Student: The target is MazF, a bacterial toxin, and its site spans a helix, a strand and loops.

Target sequence: MKRGELVSIALSGDYGKPRPALVVQSDFFSEHPSVTVLPVTSELRSAPLFRIEIPPTADNNLKKLSQVMVDKIQTVPSEKVGPVFGRLDDTSLLAINRALALWLGFA

Starting 64-residue minibinder: SVVAELEDALYNGNPDKYEVTKILFRVVDLLLNPEKSAQFSEEELERLRRIIREGIKAYMRLSQ

Backbone model:
């Protein structure tokens, strides 16, 4: 899996339902036993600084308008990561990079 | 200048939270791209950093 790909993840305590998530870990760490992701939701909120809106496209395979939740960054074991089902466009990834930089204090 | 334009938009433009987000993203691009940031004086870089701090404060007030 690579940065910018959409995966299904299984999280404990989330009623066992898989959730879409965006891989944001550098490809240089692809052999690391953990994966850092941002959850993706279709439960929309007006929070443009931390919720990056992603419309459905052929490349991302999302079923409806969704948001990447930058303020919910998390790291999970690689065995909790399901198959890649899509990929975000570069423009969306740039917006996510900007939001991550603000959230993490790099800017 | 681009710094003065961003300051005016934030401090004098009464921006909503979507407009504040655009200002902040623009400043992030200026600060984190070395080719762009090298074109600013230290005084201008400090003004851009202040826009980050003040913009986040404004966003948080607008999100209450």
């Amino acid at each position: 899996m690579k940065r910018g790909e959409l995966v299904s993840i299984a999280l404990s305590g989330d009623y066992g339902k898989p959730r879409p998530a965006l891989v944001v870990q550098s490809d240089f760490f692809s052999e690391h036993p953990s994966v850092t992701v941002l959850p993706v939701t279709s439960e929309l909120r007006s929070a443009p600084l931390f919720r990056i809106e992603i419309p459905p496209t052929a490349d991302n395979n999302l079923k409806k308008l969704s948001q990447v939740m930058v303020d919910k960054i998390q790291t999970v074991p690689s065995e909790k990561v399901g198959p890649v089902f899509g990929r975000l466009d570069d423009t969306s990834l740039l917006a996510i990079n900007r939001a991550l930089a603000l959230w993490l204090g790099f800017a | 200048s681009v710094v003065a334009e961003l300051e005016d938009a934030l401090y004098n433009g009464n921006p909503d939270k979507y407009e504040v987000t655009k200002i902040l993203f623009r400043v992030v691009d200026l600060l984190l791209n070395p080719e762009k940031s090298a074109q600013f004086s230290e005084e201008e870089l400090e003004r851009l950093r202040r826009i980050i701090r003040e913009g986040i404060k404004a966003y948080m007030r607008l999100s209450q």

How do they meet?

Tutor: Binder helices 2 and 4 face the target's Ser46–Phe50 loop, the helix bearing Arg98 and Leu102, and the terminal Ala107. All structures and binding changes here are computed predictions, not measurements.

Student: What does L32A do? Leu32, on binder helix 2, only grazes target Ala101, Phe106 and Ala107.

Tutor: Predicted affinity is lower. Alanine makes no lasting contact, so even that light nonpolar touch may be useful.

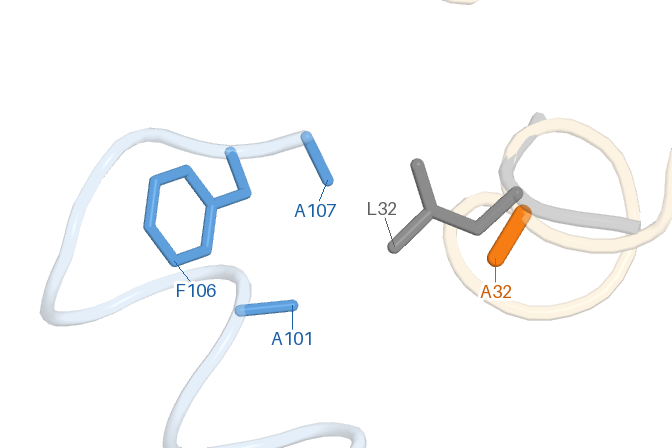
L32A near target Ala101, Phe106 and Ala107, with the old side chain gray, the new one orange and target residues blue. In every panel, a dashed line is a polar contact in that particular model; the text follows the consensus of the predictions, so the two can differ.

Student: And A4D, K17Q, Y18D and T21V? Ala4, on helix 1, is outside the interface. On helix 2, Lys17 and Tyr18 hydrogen-bond to target Ser46 and touch Pro48, while Thr21 meets Pro48 and Leu49.

Tutor: Computed binding goes down. Val21 keeps threonine's packing, but both bonds to Ser46 vanish and Asp18 hardly reaches Pro48, probably loosening the hold on this loop.

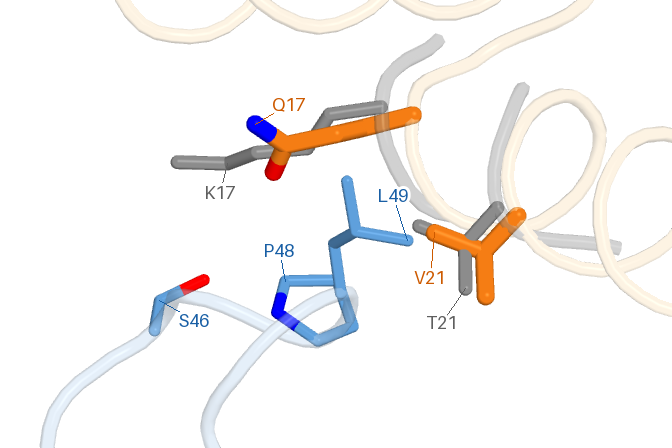
K17Q and T21V beside target Ser46, Pro48 and Leu49.

Student: What about K17M, L24V, F25Q and Y59E? Besides Lys17's loop contacts, Leu24 touches target Leu49, and Phe25 lies against target Ile52, Arg98, Ala99 and Leu102. Tyr59, on helix 4, covers target Pro48 through Phe50 and hydrogen-bonds to Leu49's backbone.

Tutor: This mutant is predicted to bind far more weakly and cannot be placed reliably. Making two aromatics polar plausibly strips away hydrophobic packing, though no mutation is isolated.

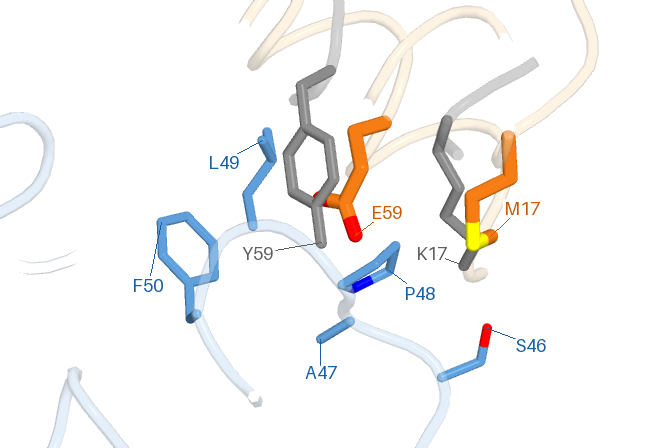
Y59E and K17M along target Ser46 through Phe50.

Student: Does K17P alone matter, given lysine's bond to the target's Ser46 backbone?

Tutor: Predicted affinity is about the same, so the starting design remains the parent. Pro17 loses that bond and only brushes Pro48, while binder Thr21 gains a bond to Leu49's backbone and Phe25 reaches target Ala95, perhaps compensating.

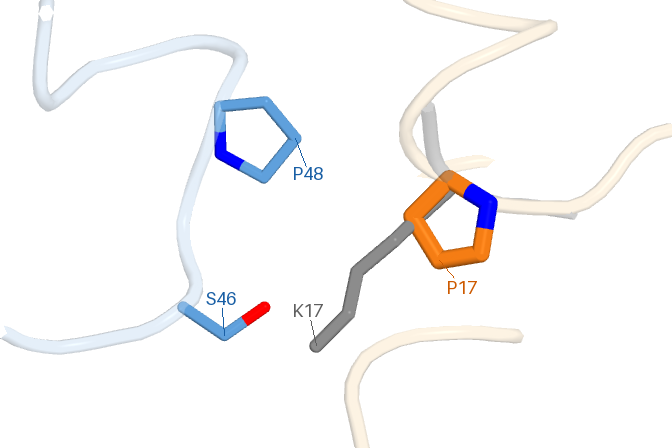
K17P beside target Ser46 and Pro48.

Student: Suppose K17E reverses that lysine's charge, alongside R50K, at a helix 4 position without target contact?

Tutor: The predicted effect is neutral, and neither is kept. Glu17 touches only Pro48, and Phe25 again gains target Ala95. Lysine's bond to Ser46 looks dispensable.

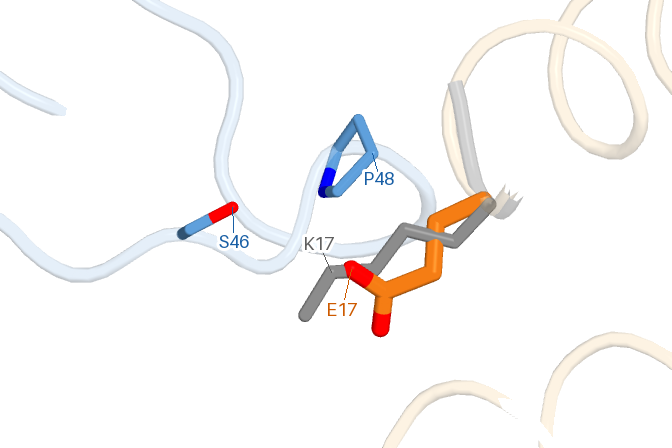
K17E beside target Ser46 and Pro48.

Student: How do F25L and D29E fare? Phe25 rests on the target helix, and Asp29 forms a salt bridge with its Arg98.

Tutor: Computed binding drops sharply, leaving no dependable pose. Leucine may underfill the ring's space, or the longer glutamate may misplace the charge; even conservative swaps change shape.

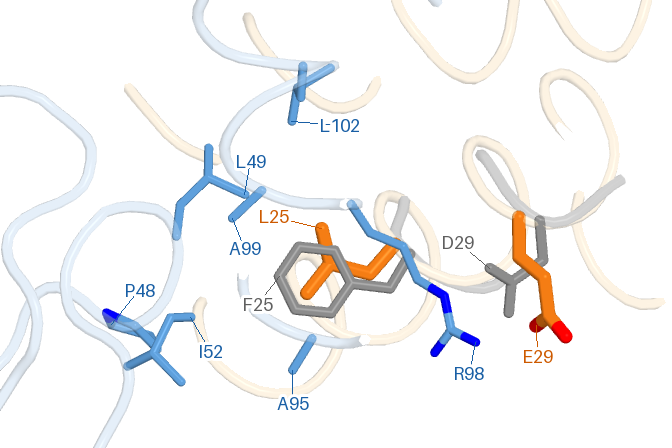
F25L and D29E with target Ile52, Arg98 and Leu102.

Student: And K17E, Y18A, T21V and F25Y, covering three contacts with the target's Pro48 loop and the ring against its helix?

Tutor: They are expected to reduce affinity. Ala18 loses contact, and Tyr25 keeps target Arg98 and Leu102 but not Ile52 or Ala99. The added hydroxyl may suit that nonpolar patch poorly, though the other mutations could contribute.

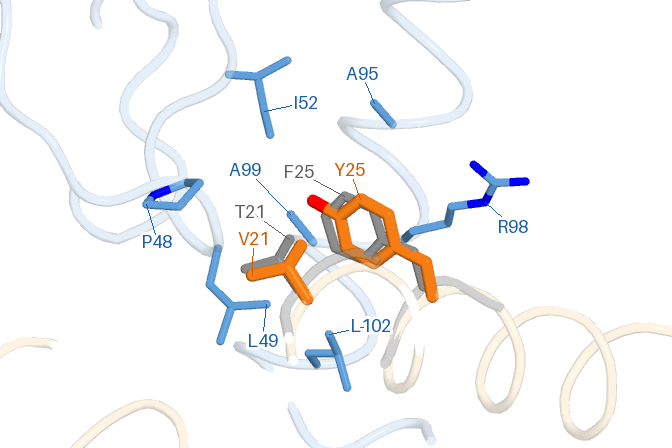
F25Y and T21V with target Pro48, Leu49, Arg98 and Leu102.

Student: What of L24A, V28F, I56K and Y59T? Leu24 and Tyr59 share target Leu49, Val28 meets target Arg98, Leu102 and Ala107, and Ile56, on helix 4, skims Leu102.

Tutor: The predicted effect is strongly negative, with no trustworthy complex. Shrinking two side chains around Leu49 while enlarging another probably spoils the fit.

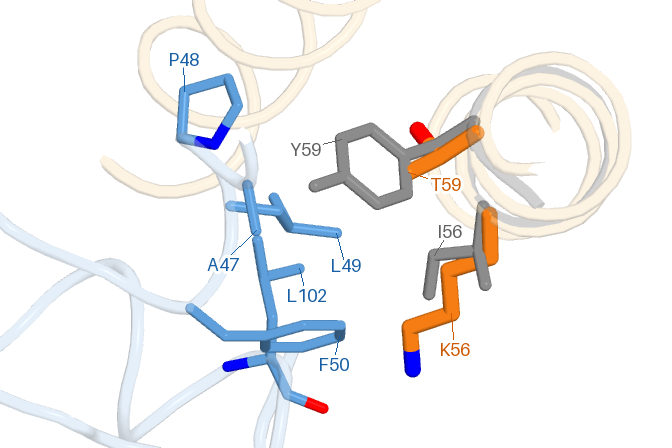
Y59T and I56K, laid onto the parent's pose, near target Pro48, Leu49, Phe50 and Leu102.

Student: What if I56K comes with just A4E? Ile56 has that faint touch on target Leu102, and Ala4 has none.

Tutor: Predicted affinity is higher, and this mutant becomes the parent. Lys56 hydrogen-bonds to the backbone of target Ala107, while Glu4 stays off the interface. A long, positive side chain plausibly suits the target's chain end, although the two mutations aren't separated.

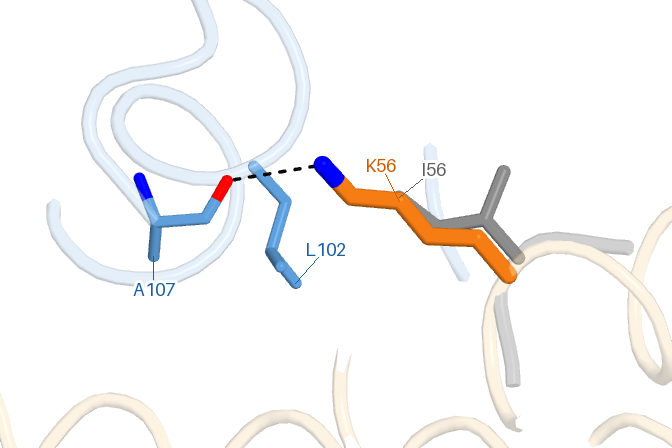
I56K with target Leu102 and Ala107.

Student: From there, what about K17N and K56W? These lysines bond to target Ser46 and Ala107, respectively.

Tutor: Computed binding goes down steeply. Asn17 retains only Pro48, and Trp56 lies against target Leu49 and Phe50 instead of bonding to Ala107. Since position 17 tolerates losing Ser46 in other mutants, K56W is the likelier cause.

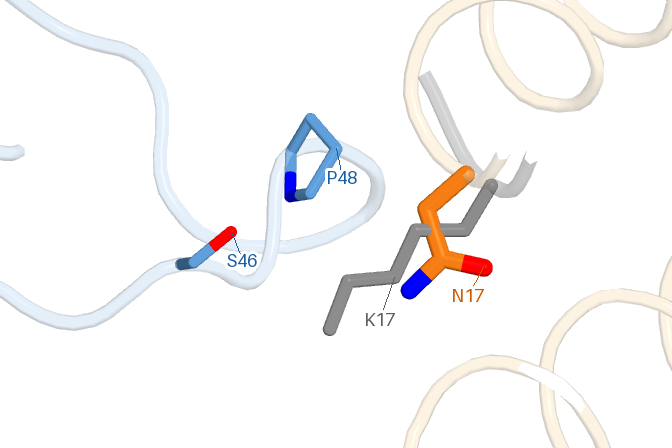
K17N beside target Ser46 and Pro48.

Student: And K36I, on binder helix 3, where lysine has no stable contact with the target?

Tutor: This mutant is predicted to bind more tightly, so Ile36 is carried forward. It makes no stable contact either, so the interface doesn't explain the gain.

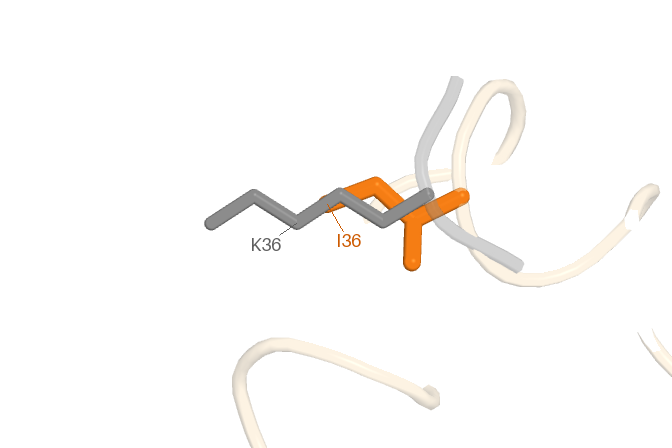
K36I, with no target residue near enough to draw.

Student: How about N14G, K17E, K22D and A58V? Lys17 holds target Ser46 and Pro48; the others, in a binder loop and helices 2 and 4, don't engage the target.

Tutor: The predicted effect is positive, and all four join the parent. Glu17 keeps only Pro48, while Lys56 adds a bond to target Leu102's backbone. K17E is neutral in its earlier pairing, so the others may help indirectly, perhaps by adjusting how the helices sit.

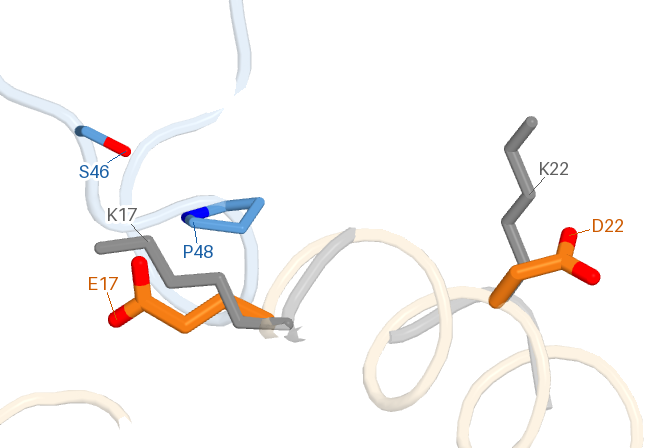
K17E and K22D with target Ser46 and Pro48.

Student: What do Y18E and T21V do? Both old residues touch target Pro48, with Tyr18 hydrogen-bonding to Ser46 and Thr21 to Leu49's backbone.

Tutor: Predicted affinity is lower. Both replacements still pack, but both bonds disappear, and binder Leu24 loses Leu49. Valine resembles threonine without its hydroxyl, which suggests shape alone isn't enough along this loop.

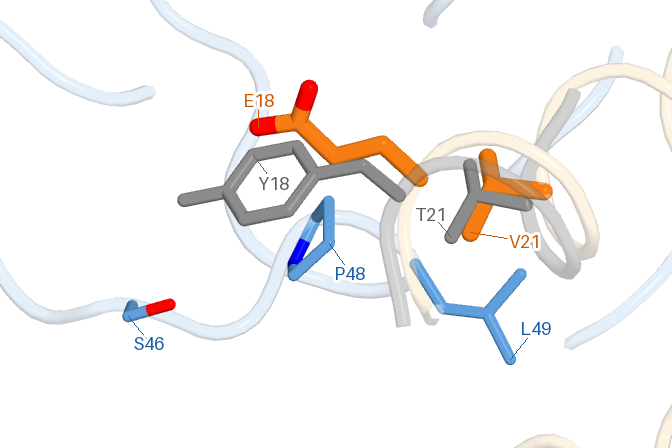
T21V and Y18E beside target Ser46, Pro48 and Leu49.

Student: And T21D with F25W? Thr21 sits on that loop, and Phe25 now contacts target Ile52, Ala95, Arg98, Ala99 and Leu102.

Tutor: The pair is expected to reduce affinity greatly, and its placement is uncertain. Burying a charge beside Leu49 could be costly, and tryptophan may be too bulky.

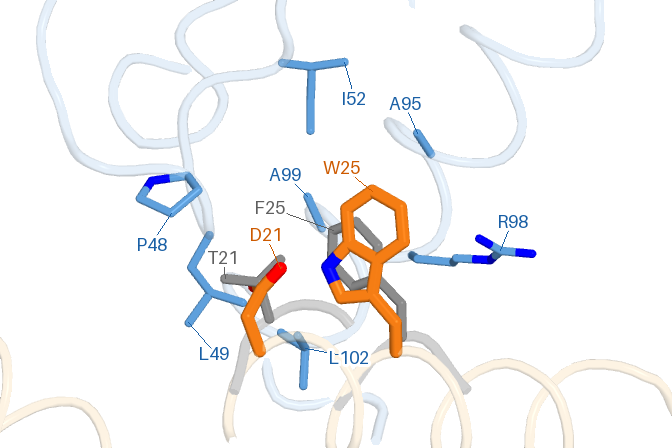
F25W and T21D with target Pro48, Leu49, Arg98 and Leu102.

Student: What happens with I52E and Y59R? The binder's own Ile52 touches target Leu102 and Ala107, while Tyr59 covers Pro48 through Phe50.

Tutor: Computed binding falls a long way, and no convincing arrangement emerges. Both mutations put charges against largely nonpolar surfaces, which probably cannot repay the cost of shedding water.

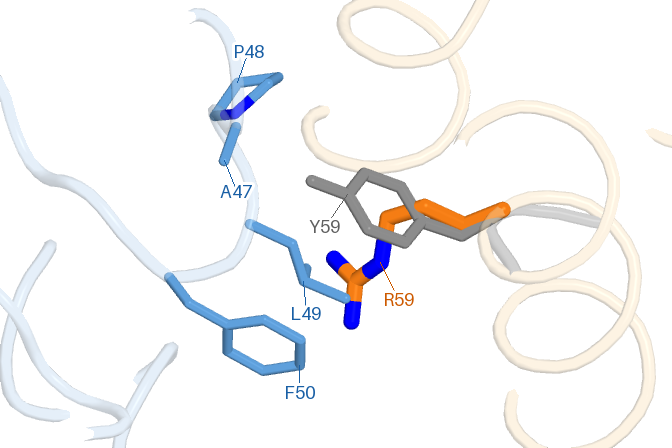
Y59R, laid onto the parent's pose, beside target Ala47 through Phe50.

Student: And E17I with R50E? Glu17 touches target Pro48, and binder Arg50 has no partner on the target.

Tutor: Predicted affinity is much lower. Ile17 still meets Pro48, but Phe25 loses target Ala95, and Lys56 loses its bond and packing with Leu102. The cause seems indirect, perhaps the charge reversal on helix 4; contacts at the mutated positions don't explain it.

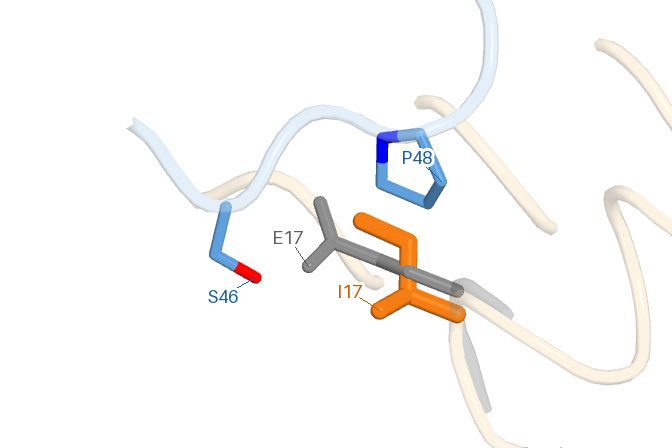
E17I beside target Ser46 and Pro48.

Student: What about E17F and Y59A, where both old residues lie against the target's Pro48 loop?

Tutor: This mutant is predicted to bind much more weakly. Phe17 spreads over target Ala47 through Leu49, but Ala59 scarcely reaches Leu49, Tyr18 loses its Ser46 bond, and Thr21 loses its packing. Tyr59 may seat the whole loop in a way that a ring elsewhere cannot replace.

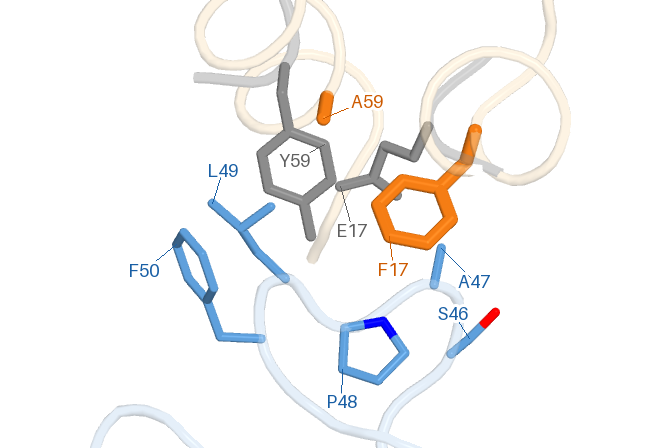
Y59A and E17F along target Ser46 through Phe50.

Student: How do V3I and T21F fare? Val3, on helix 1, is off the interface; Thr21 touches target Pro48 and bonds to Leu49.

Tutor: The predicted effect is heavily negative, without a reliable pose. A large ring probably cannot fit threonine's space, and it offers no hydroxyl.

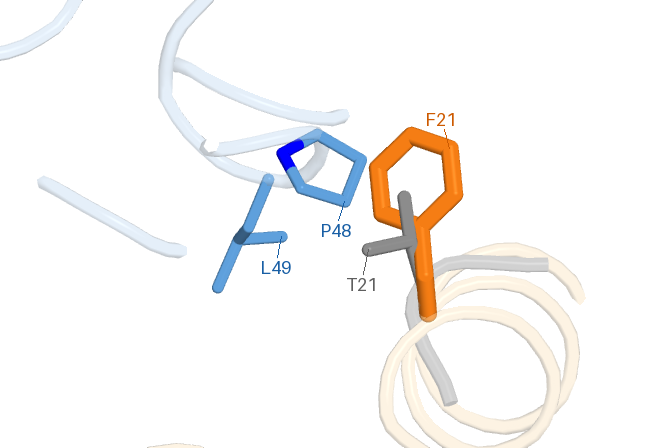
T21F beside target Pro48 and Leu49.

Student: And E17I, Y18M, F25M and Y59E? Glu17, Tyr18 and Tyr59 all touch target Pro48, while Phe25 lies on the target helix.

Tutor: Computed binding goes far down, and the binder has no clear placement. Losing three aromatic rings likely removes too much packing, though their shares can't be separated.

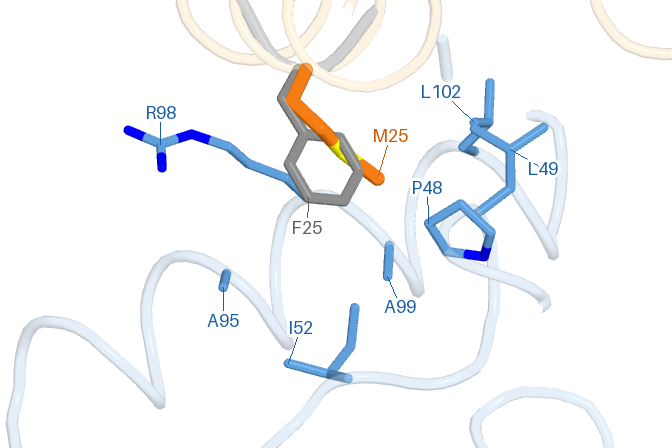
F25M with target Ile52, Ala95, Arg98, Ala99 and Leu102.

Student: Which design comes out best overall?

Tutor: The one carrying A4E, N14G, K17E, K22D, K36I, I56K and A58V. Its predicted affinity is far higher than the starting design's, and its interface is modelled confidently.

Final sequence: SVVEELEDALYNGGPDEYEVTDILFRVVDLLLNPEISAQFSEEELERLRRIIREGKKVYMRLSQ

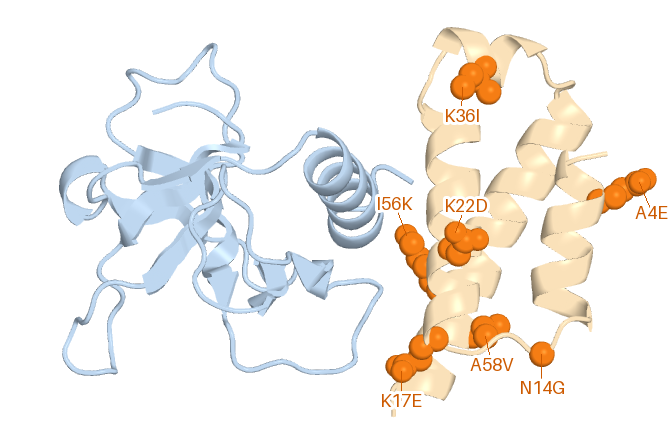
The final complex, with the target pale blue, the binder pale orange and side chains that differ from the start as orange spheres.

Student: So what does this target want from a binder?

Tutor: The predictions favor two aromatic anchors: Phe25 against the target's helix and Ile52, and Tyr59 across its Pro48–Phe50 stretch. Binder Tyr18 and a small, hydroxyl-bearing Thr21 supply hydrogen bonds to that loop. Binder Leu24, Val28 and Ile52 give nonpolar cover to target Leu49 and Leu102, Asp29 pairs with target Arg98, and Lys56 reaches the target backbone at Leu102 and Ala107. Binder position 17 is more forgiving, accepting proline or glutamate, while position 32 prefers leucine to alanine.

They disfavor shrinking or charging the anchors, adding bulk at binder positions 21, 25 or 56, and removing the hydroxyls at 18 and 21. Most of this comes from combined mutations, so the individual preferences remain inferences.